Student: What is the starting design, and how does it sit on the target?

Target, a polysaccharide deacetylase from Candidatus Kaiserbacteria: MNSKGNYPNPKNSIKMIGSGKPAHLFGGKIPVTFGATYGFRAYTDSQSLSSGEVGFYIDEYDQGGNWISGKWLGGFTNKNVIDKAYAFTPTLESVKSIALQVYMTASSRGHVFIDNIEFFSR

Starting nanobody: EVQLVESGGGLVQAGGSLRLFCAASGFTVSDYRVAWLRQAPGKRREWVALINWDGSTNYADSVKDRFTISRDNAKNTVSLQMNSLKPEDTAIYFCARADRHHYDLWGQGTQVTVSS

This is the structural model for those sequences.
Amino acid sequence: MNSKGNYPNPKNSIKMIGSGKPAHLFGGKIPVTFGATYGFRAYTDSQSLSSGEVGFYIDEYDQGGNWISGKWLGGFTNKNVIDKAYAFTPTLESVKSIALQVYMTASSRGHVFIDNIEFFSR
Amino acid sequence: EVQLVESGGGLVQAGGSLRLFCAASGFTVSDYRVAWLRQAPGKRREWVALINWDGSTNYADSVKDRFTISRDNAKNTVSLQMNSLKPEDTAIYFCARADRHHYDLWGQGTQVTVSS
């Protein structure tokens, strides 16, 4: 079973611009069950990234909505256009929701487009 | 120059309090996750508390309800208020900046010693 998360409009590009400090785009919280594996898919265009890295965290939250951790899923340091899926399994029983974060490192210069973000559950 | 400098450590009796400070230069603390970690003699460095970009916080179970991490954006500092101190809190305390998935900048640490 697949379900779509509460993320930016999937038909519009997200543009992440390097500025000499980290950049963030925070998605909405999605309820999760410990032991289940979740995924997301995104189209990423890093052809104008001249340095640094853009990639994805999963932020984990407890029952009260308190932040527990941010887990790095991976990113792009080179010029590419790729459609990629990522997998995530909550790391503790106390994790009751997760959210995707698009993260651009402080060292990043240029820009990256991210498009067609879809979130999946089993 | 990009750096973190800890201060405020010292000797305190059990049940007492200390406030640690982490001063950042060369970057803005609110752009990063910033954490306190500690290392007791003969033990691995362990995470203590973290403050996120939006000011949300999280704590290790062993310090929850006794320690408070906070951030002063005007002074560009992160602090750790430590109450009800126990001898097992004795350690070198480090502040660290996270970028991406790991800590990429560390202070030199400040010693906290809690006597019984």

Tutor: Numbering runs sequentially along each chain, not by an antibody scheme. The binder's CDR1 touches target Pro22 and Asp59, and joins CDR2 around target Trp67. Binder Trp53 lies against target His24, Phe26, Tyr57, Gln101 and Tyr103, while CDR3 reaches target Trp72 and its neighbors. All structures and binding effects here are computed predictions, not measurements.

Student: Binder Asp31, in CDR1, rests on target Pro22. What does Asp31→His do?

Tutor: It is predicted to bind far worse. The model cannot place this variant reliably, so there are no contacts to explain why.

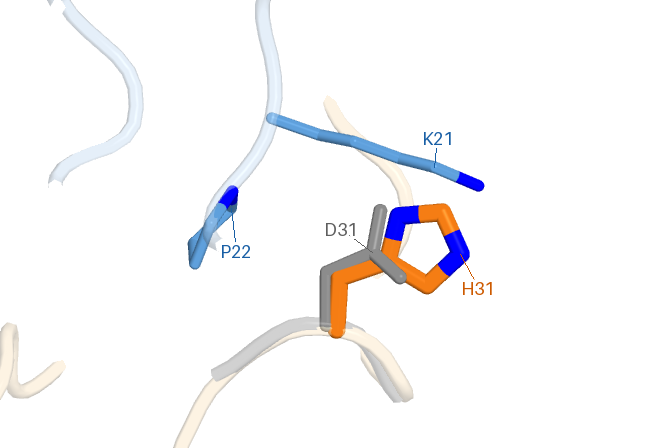
Asp31→His overlaid on the earlier pose near target Lys21 and Pro22, with the old side chain gray, the new one orange and target residues blue. Dashes in these pictures mark polar contacts in a single prediction; only those that persist from model to model count as bonds in the text.

Student: And Asp31→Glu + Arg100→Leu?

Tutor: Arg100, in CDR3, forms a salt bridge with target Glu53 and lies against target Trp72, Tyr103 and Thr105, while its backbone hydrogen-bonds to target Tyr57. The pair ranks far worse, with no dependable pose. Leucine cannot make that salt bridge, but either mutation could be responsible.

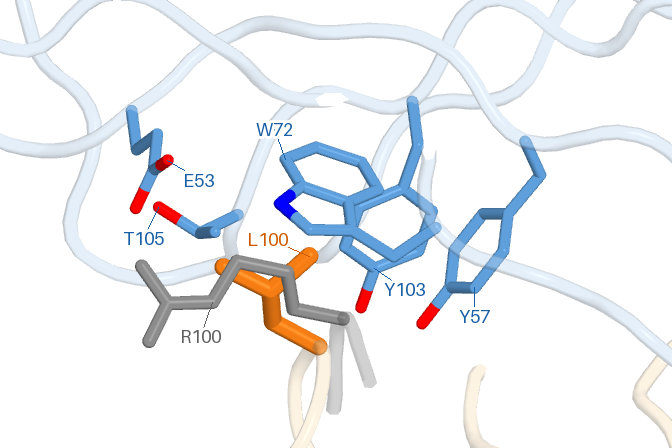
Arg100→Leu with target Glu53, Tyr57, Trp72, Tyr103 and Thr105.

Student: What about Arg100→His alone, at those same contacts?

Tutor: The calculation strongly disfavors it, and the pose is again uncertain. Histidine is shorter and mostly uncharged, so it may occupy space without replacing arginine's interactions.

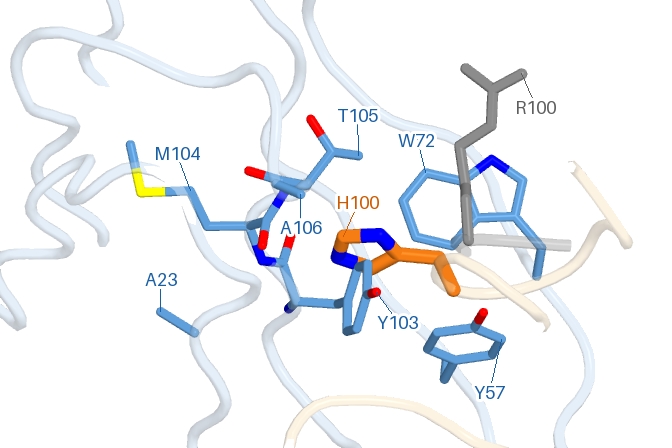
Arg100→His overlaid on the earlier pose, among target residues including Tyr57, Trp72 and Tyr103.

Student: How does Asp31→Trp + Asn58→Thr fare?

Tutor: Asp31 touches target Pro22, while Asn58, in CDR2, lies on target Trp67 and hydrogen-bonds to the backbone of Trp67 and Ile68. The pair is predicted to bind better and becomes the working design. Trp31 covers both target Lys21 and Pro22, and Thr58 keeps the packing but loses the hydrogen bonds. A broad ring plausibly suits proline and lysine's hydrocarbon stem, though this round cannot separate the mutations.

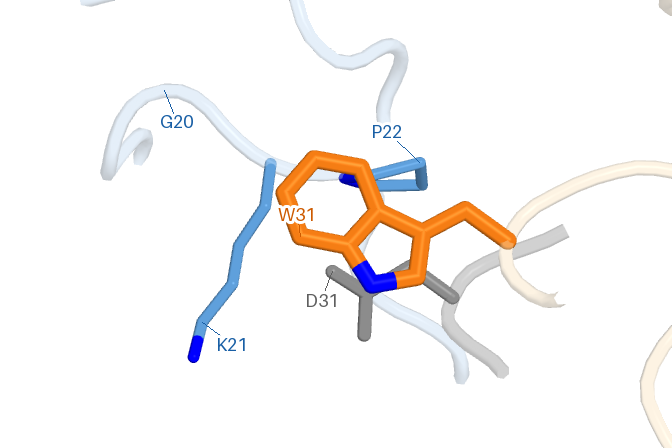
Asp31→Trp with target Gly20, Lys21 and Pro22.

Student: What happens with Arg33→Gln, in CDR1?

Tutor: Arg33 pairs with target Asp59, lies on target Trp67 and hydrogen-bonds to the target's Gly70 backbone. The mutation is predicted to weaken binding. Gln33 only grazes Trp67, probably lacking the reach and positive charge that suit an aromatic face near an acid.

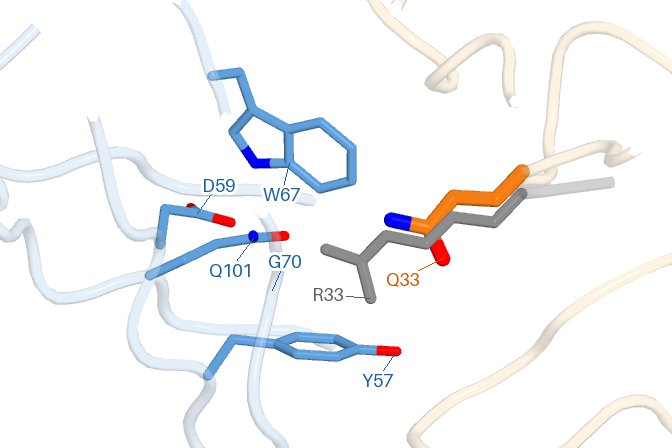
Arg33→Gln with target Tyr57, Asp59, Trp67, Gly70 and Gln101.

Student: Trp31 covers target Lys21 and Pro22, and Arg100 still pairs with target Glu53. What about Trp31→Leu + Arg100→Ser?

Tutor: That variant is far less likely to bind, by the model, and has no trustworthy pose. Two contact points change together, so neither can be singled out.

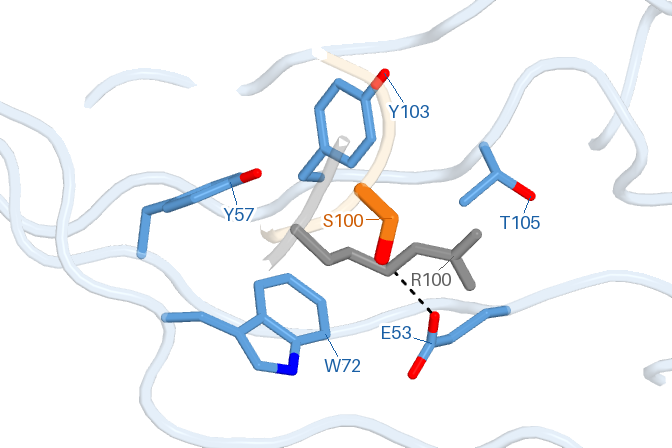
Arg100→Ser with target Glu53, Tyr57, Trp72, Tyr103 and Thr105.

Student: And Asn52→Gln + Arg100→Phe?

Tutor: Asn52, in CDR2, rests on target Trp67, and Arg100 lies against target Trp72 and Tyr103. The combination ranks far worse, and its placement is unresolved. Offering an aromatic ring to aromatic neighbors is evidently not enough, at least alongside Gln52.

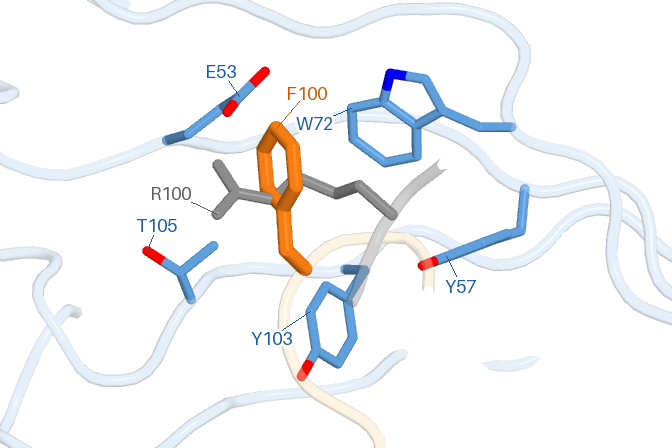
Arg100→Phe with target Glu53, Tyr57, Trp72, Tyr103 and Thr105.

Student: What if Asn52→Gly alone removes that side chain from target Trp67?

Tutor: Predicted binding is far worse. Gly52 makes no consistent contact with the target. Asparagine may both fill space beside Trp67 and steady the loop carrying binder Trp53.

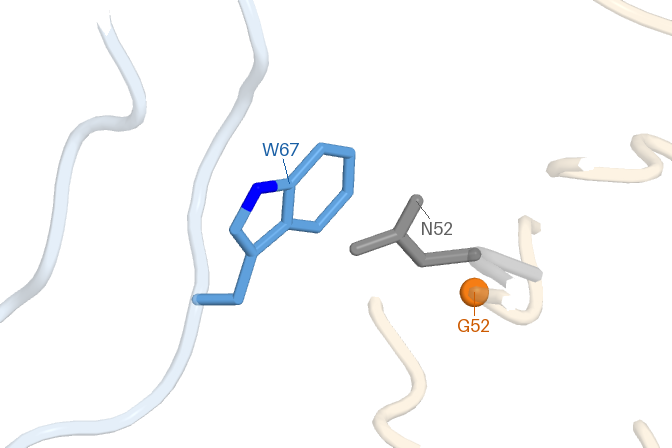
Asn52→Gly beside target Trp67.

Student: How about Arg33→Trp + Asn52→Pro? Both old residues touch target Trp67, and Arg33 also reaches target Asp59 and Gly70.

Tutor: The calculation heavily disfavors the pair and settles on no reliable arrangement. Tryptophan removes the charge and proline restricts the backbone, and either might disrupt this patch.

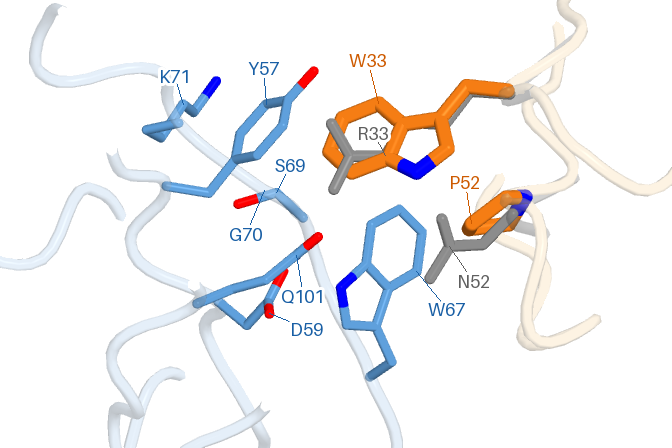
Arg33→Trp + Asn52→Pro overlaid on the earlier pose, near target residues including Asp59, Trp67 and Gly70.

Student: What does Thr57→Asn + Arg100→Gly do?

Tutor: Binder Thr57, in CDR2, only brushes target Trp67, whereas Arg100 has its salt bridge and extensive packing. This variant is more likely to bind, by the model, and becomes the working design. Asn57 remains peripheral. Gly100 keeps just the backbone hydrogen bond to target Tyr57. Binder Tyr32 gains target Ala106, binder Asp99 shifts its packing from target Tyr103 to Thr105, and binder Trp53 trades target Tyr57 for Tyr103. Glycine may let the loops settle differently, though Asn57 could contribute.

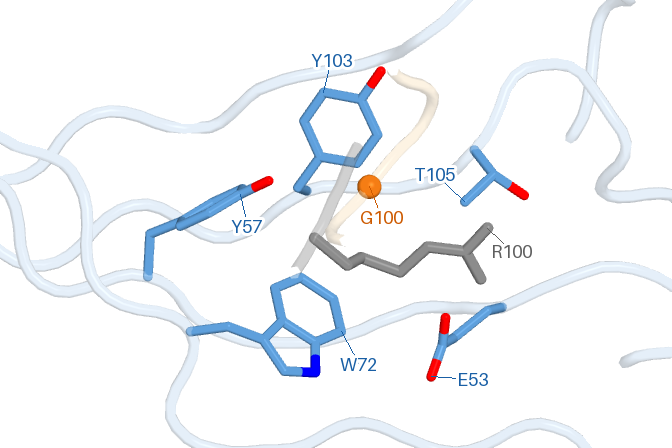
Arg100→Gly with target Glu53, Tyr57, Trp72, Tyr103 and Thr105.

Student: Binder Asn52 and Ser56 both lie on target Trp67 in CDR2. What about Asn52→Gln + Ser56→Met?

Tutor: It ranks worse. Both replacements still touch Trp67, Met56 adds target Asn66, and binder Arg33 regains a salt bridge to target Asp59 that the working design lacks. These added contacts do not explain the decline.

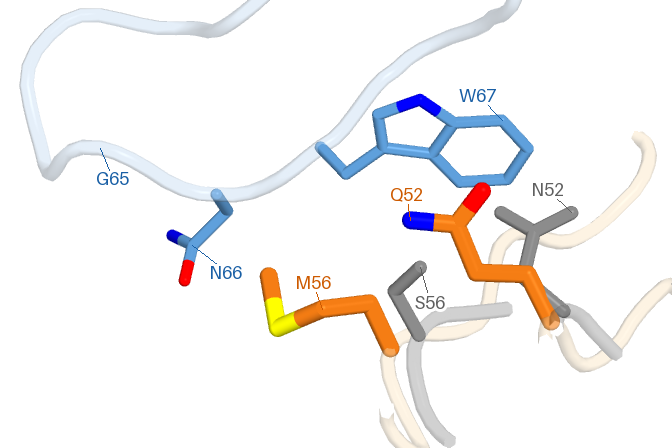
Ser56→Met + Asn52→Gln with target Gly65, Asn66 and Trp67.

Student: Thr58 rests on target Trp67. What does Thr58→Asn, restoring the starting residue, do?

Tutor: It is predicted to strengthen binding, and joins the working design. Asn58 keeps the packing and recovers the hydrogen bond to the target's Ile68 backbone, which its amide probably reaches more easily. This suggests Trp31 drove the earlier paired gain, although the background has since changed.

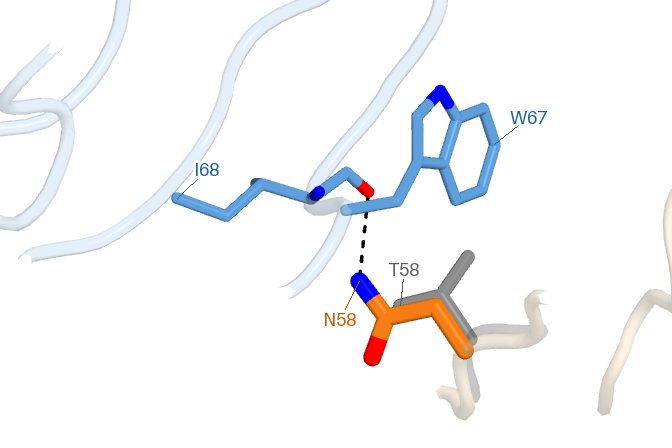
Thr58→Asn with target Trp67 and Ile68.

Student: Arg33 now just lies on target Trp67. How does Arg33→Glu fare?

Tutor: By the model, it is much less likely to bind. The nanobody takes a different pose, with Glu33 only skimming target Ala106 and Ser107. A negative charge probably suits neither the face of Trp67 nor nearby target Asp59.

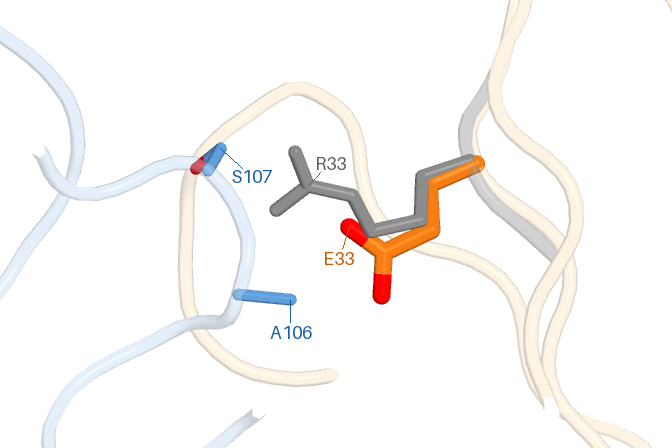
Arg33→Glu near target Ala106 and Ser107, with the earlier binder overlaid on the variant's pose.

Student: And Gly100→Ile, where the backbone hydrogen-bonds to target Tyr57?

Tutor: It is predicted to bind much worse. Ile100 keeps that bond and touches target Glu53, Trp72, Tyr103 and Thr105, and binder Trp53 regains target Tyr57. However, binder Tyr32 loses target Ala106, and binder Asp99 loses target Thr105 and its hydrogen bond to the Ala106 backbone. The branched side chain may hold the binder off that loop, without arginine's compensating salt bridge.

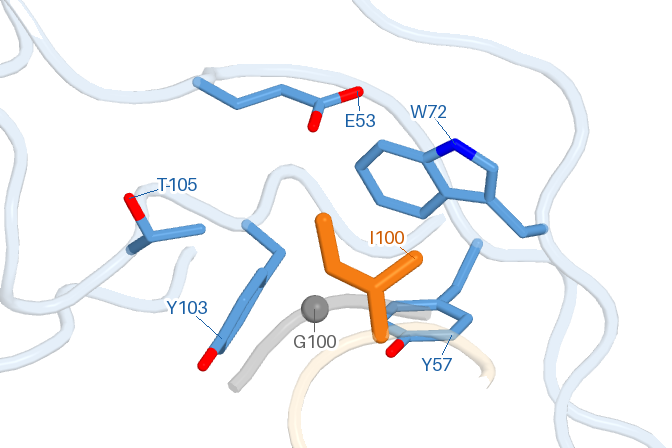
Gly100→Ile with target Glu53, Tyr57, Trp72, Tyr103 and Thr105.

Student: What about Trp31→Asp + Trp53→Phe?

Tutor: Trp31 covers target Lys21 and Pro22, and Trp53, in CDR2, meets target His24, Phe26 and Tyr103. The pair is strongly disfavored by the calculation. Phe53 keeps those three partners, but Asp31 only grazes Lys21, Pro22 and His24. Binder Asn58 loses its packing on target Trp67, while binder Arg33 pairs with target Asp59 again. Reduced aromatic surface may be the cost, at either position.

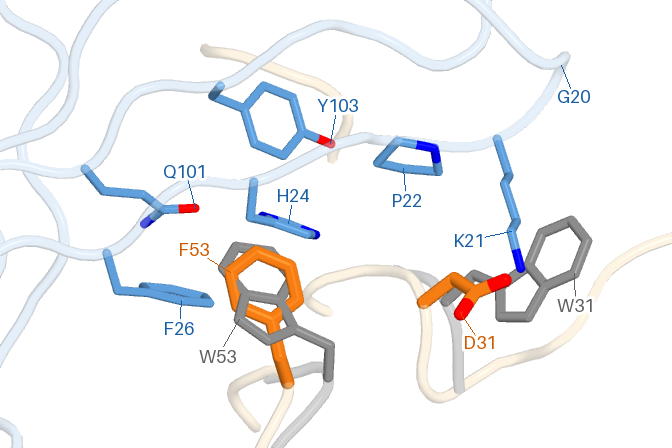
Trp53→Phe + Trp31→Asp with target residues including Lys21, Pro22, His24, Phe26 and Tyr103.

Student: And Trp31→Glu + Asn57→Leu, where the old residues cover target Lys21 and Pro22 and brush target Trp67, respectively?

Tutor: This is predicted to weaken binding. Glu31 forms a salt bridge with Lys21 but leaves Pro22, and Leu57 stays peripheral. Binder Gly100 and His101 add backbone hydrogen bonds to target Tyr103 and Tyr57. An exposed salt bridge may be worth less than tryptophan's packing, though Leu57 could share the blame.

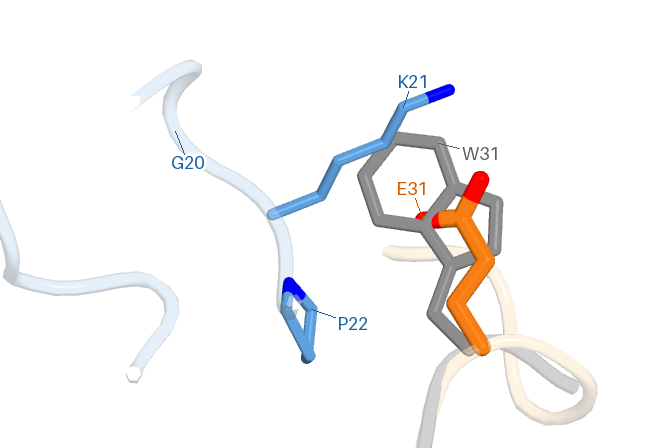
Trp31→Glu with target Gly20, Lys21 and Pro22.

Student: Which design ranks best overall?

Tutor: The working design from round twelve, which differs from the start by Asp31→Trp + Thr57→Asn + Arg100→Gly. It is predicted to bind far better than the start, and its interface is modelled with confidence.

Final nanobody: EVQLVESGGGLVQAGGSLRLFCAASGFTVSWYRVAWLRQAPGKRREWVALINWDGSNNYADSVKDRFTISRDNAKNTVSLQMNSLKPEDTAIYFCARADGHHYDLWGQGTQVTVSS

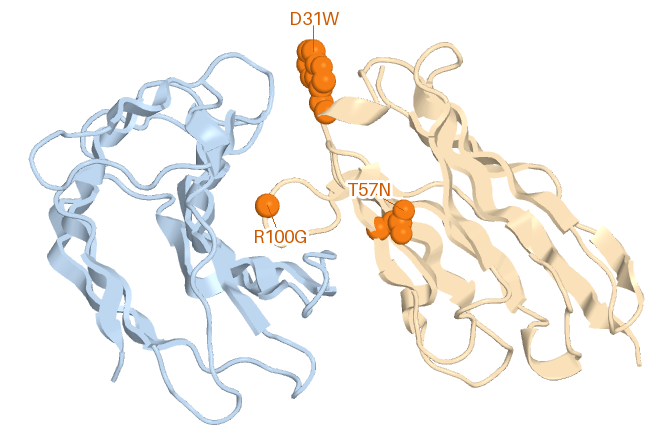
The final complex, with the target pale blue, the binder pale orange and side chains that differ from the start as orange spheres.

Student: So what does this target want from a binder?

Tutor: The predictions favor broad aromatic packing: binder Trp31 over target Lys21 and Pro22, and binder Trp53 against target His24, Phe26 and Tyr103, though neither tryptophan is tested in isolation. Around target Trp67, they favor the binder's long, positive Arg33 and compact Asn52, alongside Leu50 and Ser56, with Asn58 hydrogen-bonding to the target's Ile68 backbone. In CDR3 they favor Gly100, which appears to let binder Tyr32 and Asp99 reach the target's Thr105–Ala106 loop while binder His101 rests on target Trp72.

They disfavor histidine at binder position 31, glutamine or glutamate at 33, glycine at 52, and histidine or isoleucine at 100. Added contacts, even salt bridges, do not guarantee better predicted binding, so check what a new side chain costs its neighbors.